# Replacements in a nanobody directed at immunity protein Imm1

The target is immunity protein Imm1 from *Kitasatospora*.

Target sequence: MSDIDRLLRDGTPMAGHALYQALHANAIPAELLDTAGSYWVLVLYLDTGEVWISDTESHTTKPIADHPGWIANFYQEDDEEREHPIPIYEPSGLPYAADTEACVRAVRDWLADHPKD

Starting nanobody (VHH) sequence: QVQLVESGGGSVQAGGSLRLSCAASGSTLSSYIMAWFRQAPGKGREGVAVIQGRPRYADAVKGRFTISQDNAKNTLYLQMNSLKPEDTAMYYCAATSRQINRKAAMKPERYDYWGQGTQVTVSS

Folding the sequences together gives this model.
């Protein structure tokens, strides 16, 4: 089952579906990760660390109607247990479509400011 | 909490295949990050393959080895194809419940539970 297929439930897009597509359309190849207990999050792997993107309840697979807001954090490579989040995007109460657009933009802008050279 | 027992090791000529098994008991594999490590004579343990949501591999084995997990049998597998003499090592199954990052998942010191190992010997 592909990542994008895991973000469908009986053909219905879950909250993370549009997020996944928008990240990939912006050349941000985030992957779905099952964090033990079936908490599916989006992770971008960089030489310098990992960008973790999920809703505030550590999901990407909730129905859109239940979406509580996106959160994105960077964890440095030497932070092996992800104990020290560096914020990229925090929820601000935006409606789902605007929240998704703002999250993708924040990650894209953060990556442009932190080139992996 | 989890007990791991490897099997399926043996001697094979270069180009051959082996399938290693790691039977788990005491807990379900789905609760852990599962990995295969190996230790060649005179060397330290090195990461070979990890399941952390997805399979990942050391560069030396990409395209030749496949890690997989059968939750119904509570068993981890390593399918090893196109074996080379440099693959000769003791192979270990390992598990951790820690939420470690991608780099750490290849480090043996980050794993809490280990099997006793199974020997793989590849002759030229």

All structures and effects on binding described here are computational predictions, not measurements.

## CDR2 and the middle of CDR3

In trial 1, G to L at position 53 of the binder (numbered sequentially along the chain) gives a much poorer predicted binder. The original glycine, in CDR2, only grazes target L33 and D34, and with leucine the binder cannot be placed reliably on the target. The loop may lack room for a side chain, or may need a backbone shape that glycine adopts more easily.

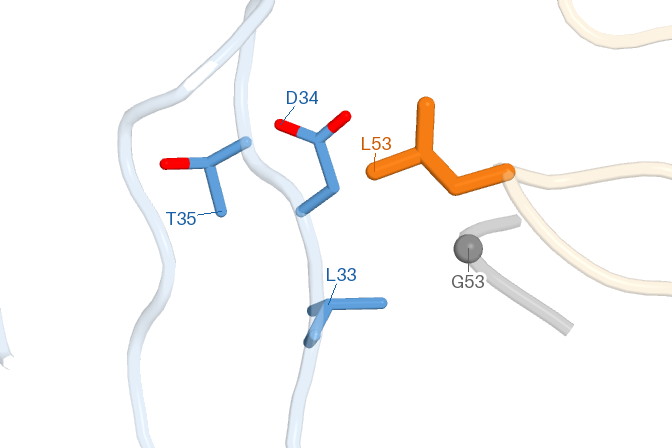
G to L at position 53 beside target L33, D34 and T35, with the old side chain in gray, the new one in orange and target residues in blue. The close-ups each come from a single predicted structure, whose polar contacts are dashed; only those that persist from model to model count as bonds in the text.

Trial 2 combines R to K at position 102 with A to E at position 104, and predicted binding is reduced. In the starting CDR3, R102 rests against target Y45 and makes a backbone hydrogen bond to target E50, while A104 lies against target E80. The variant has no dependable pose. Repulsion between the new glutamate and E80 is plausible, but cannot be separated from the loss of arginine.

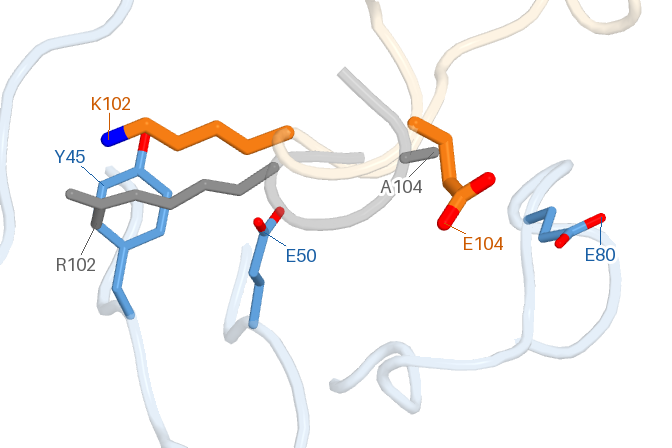
R to K at position 102 and A to E at position 104, with target Y45, E50 and E80.

Trial 3, Q to I at position 99 with K to R at position 103, is predicted to be very harmful. Binder Q99 originally makes a backbone hydrogen bond to target R82, and binder K103 lies along target E77 in a salt bridge. Both interactions could in principle survive these replacements, and without a reliable model of the new complex, the cause is unclear.

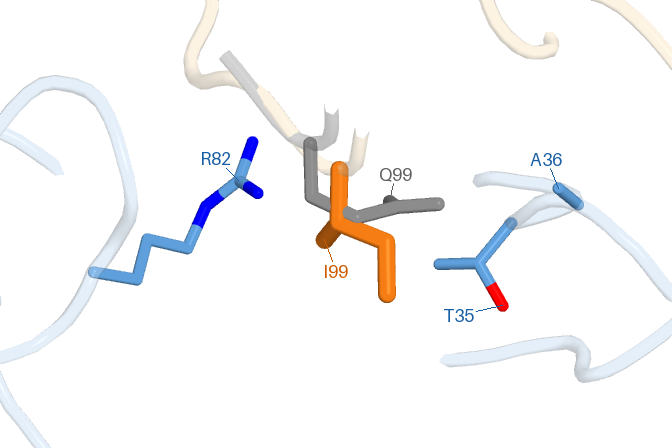
Q to I at position 99, with target T35, A36 and R82.

In trial 4, A to Y at position 104 is computed to be strongly unfavorable. Alanine fits against target E80, whereas tyrosine leaves the binding arrangement uncertain. Together with trial 2, this suggests that the position suits a small side chain.

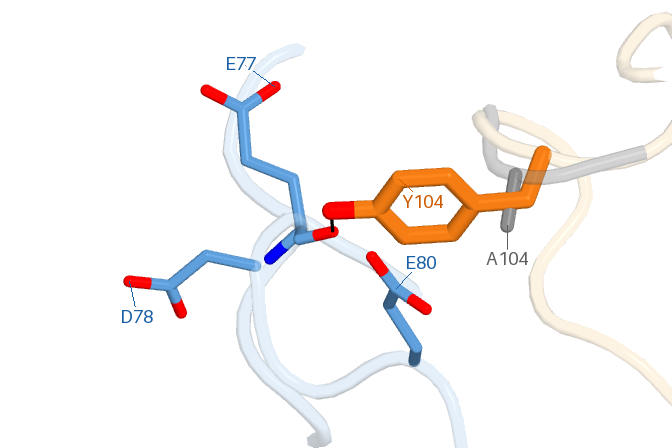
A to Y at position 104, with target E77, D78 and E80.

Trial 5, G to D at position 53, yields a poorer predicted binder, so the starting sequence remains the working design. The variant cannot be positioned with confidence. Aspartate could be repelled by target D34, which glycine brushes, but the result with uncharged leucine points to a more general need for glycine's size or flexibility.

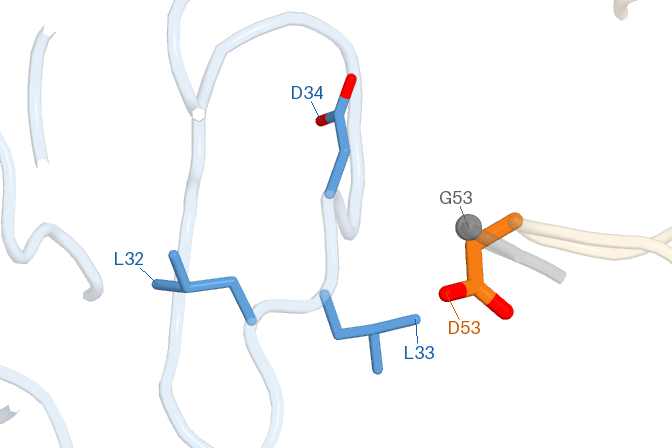
G to D at position 53, with target L32, L33 and D34.

## Around target L33, E77 and R82

Trial 6 pairs Q to Y at position 52 with I to L at position 100, and predicted binding is improved. Binder Q52 makes only marginal contact with target L33 and R82. The tyrosine sits against target L33 and Y45 and hydrogen bonds to R82, as suits a ring with a polar tip. Binder L100 keeps the backbone hydrogen bond to R82 and adds packing against target E81. Either replacement may contribute, and both enter the working design.

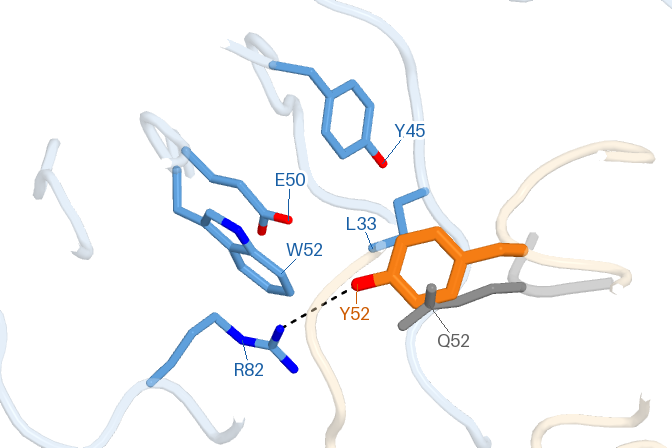
Q to Y at position 52, with target L33, Y45, E50, W52 and R82.

In trial 7, Q to R at position 99 is predicted to be harmful. The backbone hydrogen bond to target R82 persists, but the new arginine brings a like charge close to that residue, and binder R54 loses its packing against target E31. Local repulsion is a likely explanation, even though the site as a whole is acidic.

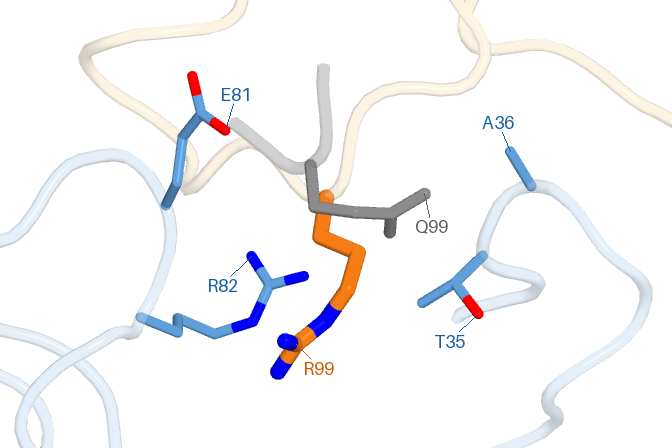
Q to R at position 99, with target T35, A36, E81 and R82.

With K to A at position 103 in trial 8, predicted binding is reduced. Lysine provides both packing and a salt bridge to target E77, which alanine scarcely reaches. The hydrogen bond from binder Y52 to target R82 also disappears. Lysine's length and charge probably both matter here.

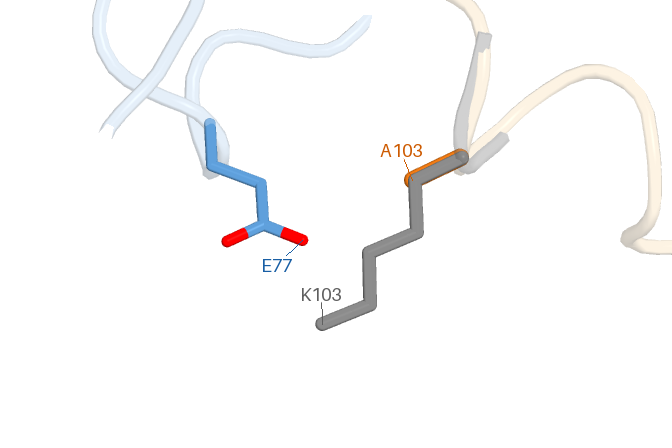
K to A at position 103, with target E77.

Trial 9 repeats K to A at position 103 alongside S to K at position 30, giving a far poorer predicted binder. In CDR1, S30 has no stable target contact, and the lysine merely skims target S38. Binder A103 does rest against target E77 this time, but cannot form the salt bridge. Packing is also lost between binder R54 and target E31, and between binder L100 and target E81. A positive charge in CDR1 apparently does not make up for the one removed from CDR3.

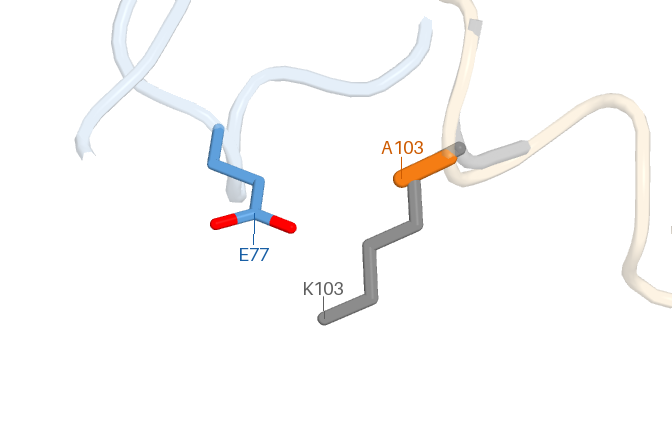
K to A at position 103 in trial 9, with target E77.

In trial 10, Y to L at position 52 is computed to be highly unfavorable. Leucine hardly reaches target L33 and Y45, and its side chain cannot hydrogen bond to target R82. This single replacement shows that the tyrosine matters to the prediction, and suggests that hydrophobicity alone is insufficient.

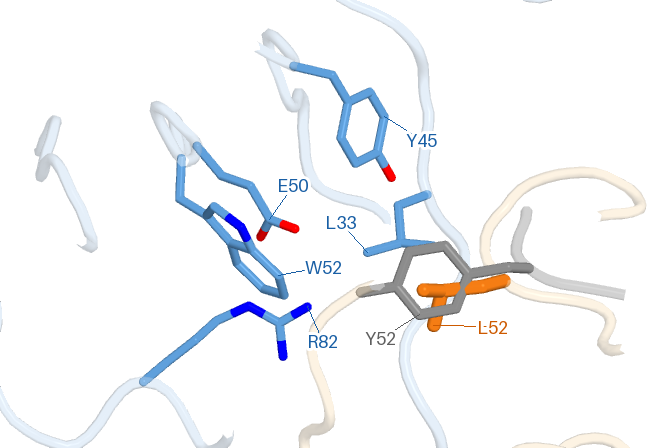
Y to L at position 52, with target L33, Y45, E50, W52 and R82.

Trial 11 makes two replacements, Y to E at position 52 and L to I at position 100, which together are predicted to be harmful. Glutamate trades the ring's packing for a salt bridge with target R82, but lies near the like charge of target E50. Isoleucine retains the backbone bond to R82 without packing against target E81.

The changes spread further. Binder R54 gains packing against target Y45 and binder R110 a salt bridge to E81. Binder R56 and R98 lose their salt bridges to target E31 and E81, respectively, and binder Q99 loses its backbone bond to R82. The losses appear to outweigh the gains.

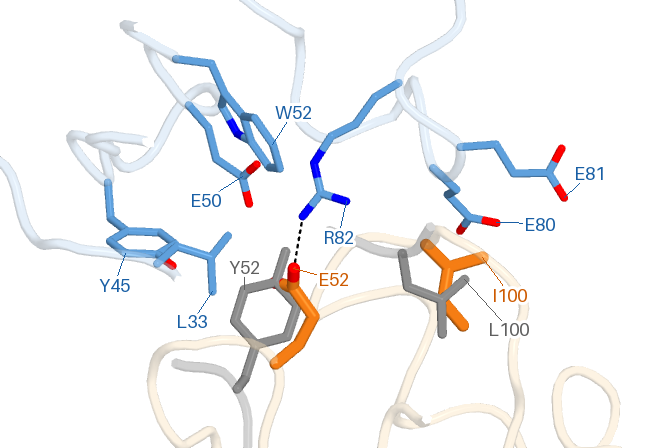
Y to E at position 52 and L to I at position 100, with target residues including Y45, E50, E81 and R82.

## The flanks of CDR3

In trial 12, Y to I at position 111 gives a much better predicted binder and is carried into the working design. Neither residue touches the target consistently, so direct contacts do not explain the result. Elsewhere, binder R54 shifts its packing from target E31 to target Y45 and gains a backbone hydrogen bond to Y45, while binder R56 gains a salt bridge with target E77. Binder Y52 gives up its packing against Y45 and its hydrogen bond to target R82. The replacement may alter how CDR3 sits against the nanobody, and thereby how CDR2 meets the target.

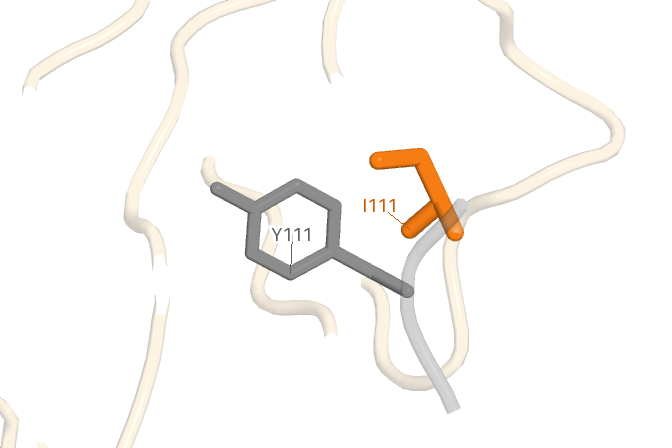
Y to I at position 111, with no target residue near enough to be drawn.

Trial 13, R to H at position 98, reduces predicted binding. In the working design, R98 hydrogen bonds to the backbone of target D34 and makes a backbone hydrogen bond to target R82. Histidine keeps no lasting contact, perhaps because it is too short to hold this part of the loop against the target. New packing between binder Y52 and target T35 does not seem to compensate.

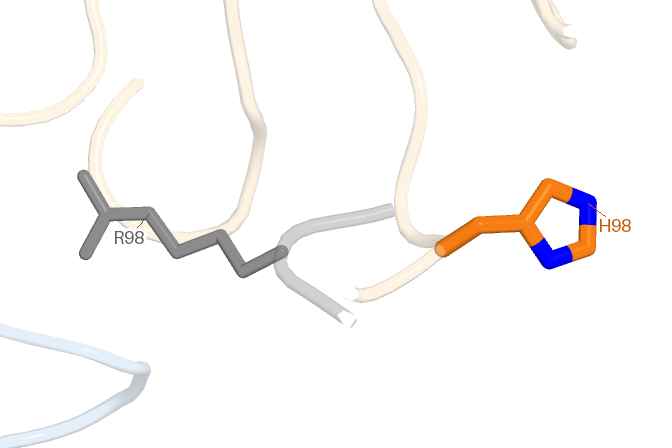
R to H at position 98, with the old binder laid onto the new pose and no target residue near enough to be drawn.

## The target's strands and acidic loop

Trial 14 joins Y to M at position 52 with K to I at position 107, and the pair is computed to be unfavorable. Methionine preserves the contact with target L33 and adds one with target W52. Isoleucine, however, leaves only a glancing contact where lysine forms a salt bridge with target E80. The lost charge pair is a plausible cause, although neither replacement is tested alone.

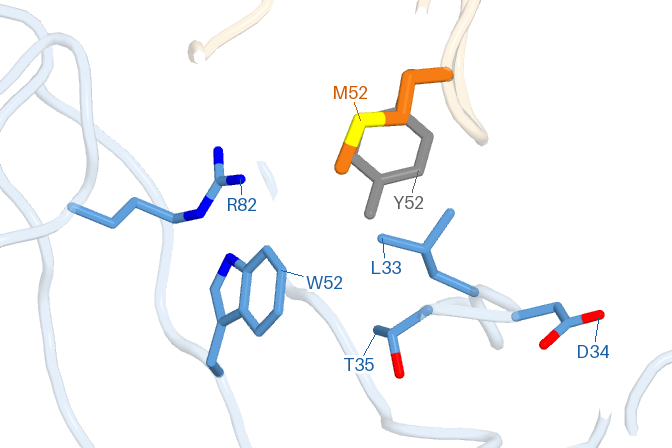
Y to M at position 52, with target L33, D34, T35, W52 and R82.

With Y to G at position 52 and R to Y at position 54 in trial 15, predicted binding is sharply reduced. Glycine is barely in contact with target L33 and Y45, so the packing against L33 is gone. Binder Y54 lies against target E31 and Y45, but lacks the arginine's salt bridge to the former and backbone bond to the latter. Binder K103 gains a salt bridge to target D78, while binder R98 loses its backbone bond to target R82. Weakening two CDR2 anchors at once may account for the large effect.

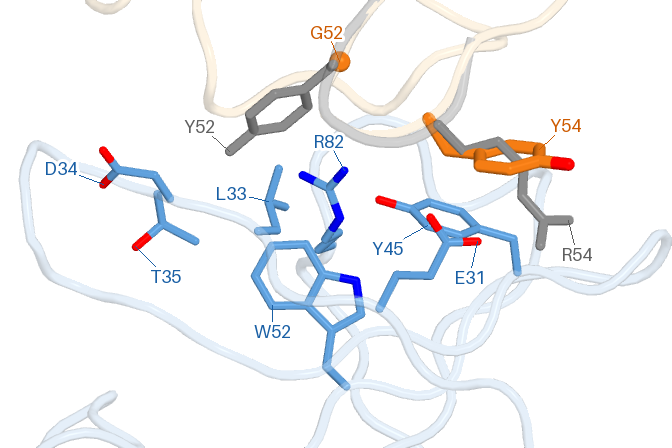
Y to G at position 52 and R to Y at position 54, with target residues including E31, L33, Y45 and R82.

Trial 16, R to Y at position 54 with N to D at position 101, is predicted to be very harmful. In the working design, R54 engages target E31 and Y45. Binder N101 hydrogen bonds to the backbone of target E77, and both rests against target E80 and pairs with it backbone to backbone. No reliable pose emerges for the variant. Removing a positive charge and adding a negative one probably suits this acidic surface poorly, but the share of each is unknown.

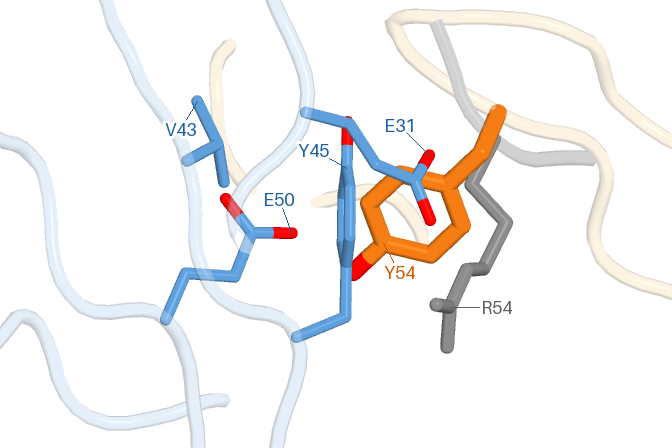
R to Y at position 54, with the variant laid onto the earlier design's pose beside target E31, V43, Y45 and E50.

## The complete interface

The best design overall comes from trial 12 and carries Q to Y at position 52, I to L at position 100 and Y to I at position 111. It is a much better predicted binder than the starting nanobody, and its interface is modelled with confidence.

Final sequence: QVQLVESGGGSVQAGGSLRLSCAASGSTLSSYIMAWFRQAPGKGREGVAVIYGRPRYADAVKGRFTISQDNAKNTLYLQMNSLKPEDTAMYYCAATSRQLNRKAAMKPERIDYWGQGTQVTVSS

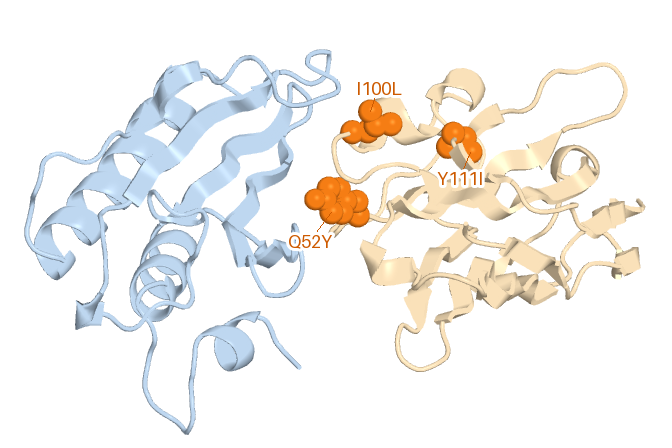
The whole final complex, with the target in pale blue, the binder in pale orange and side chains that differ from the start as orange spheres.

The predictions favor a binder that sets positive side chains opposite the target's glutamates. In CDR2, R54 pairs with target E31 and R56 with target E77. In CDR3, R102 pairs with target E50, K107 with target E80, and R110 with both E80 and E81. Lysine is favored over alanine at position 103, beside E77, although it ends with packing alone. Binder residues 98 to 101 hold the target's loop through hydrogen bonds involving the backbone, with arginine preferred to histidine at 98 and neutral amides retained at 99 and 101.

For packing, the favored design places binder Y52 against target L33, binder L100 against target E81, and binder R54 and R102 against target Y45. It keeps glycine at 53 and alanine at 104, and benefits, apparently indirectly, from isoleucine at 111. The predictions argue against larger residues at binder positions 53 and 104, leucine at 52, and a positive charge at 99 beside target R82. They also disfavor the variants that add acids near the target's carboxylates or remove the basic residues facing them.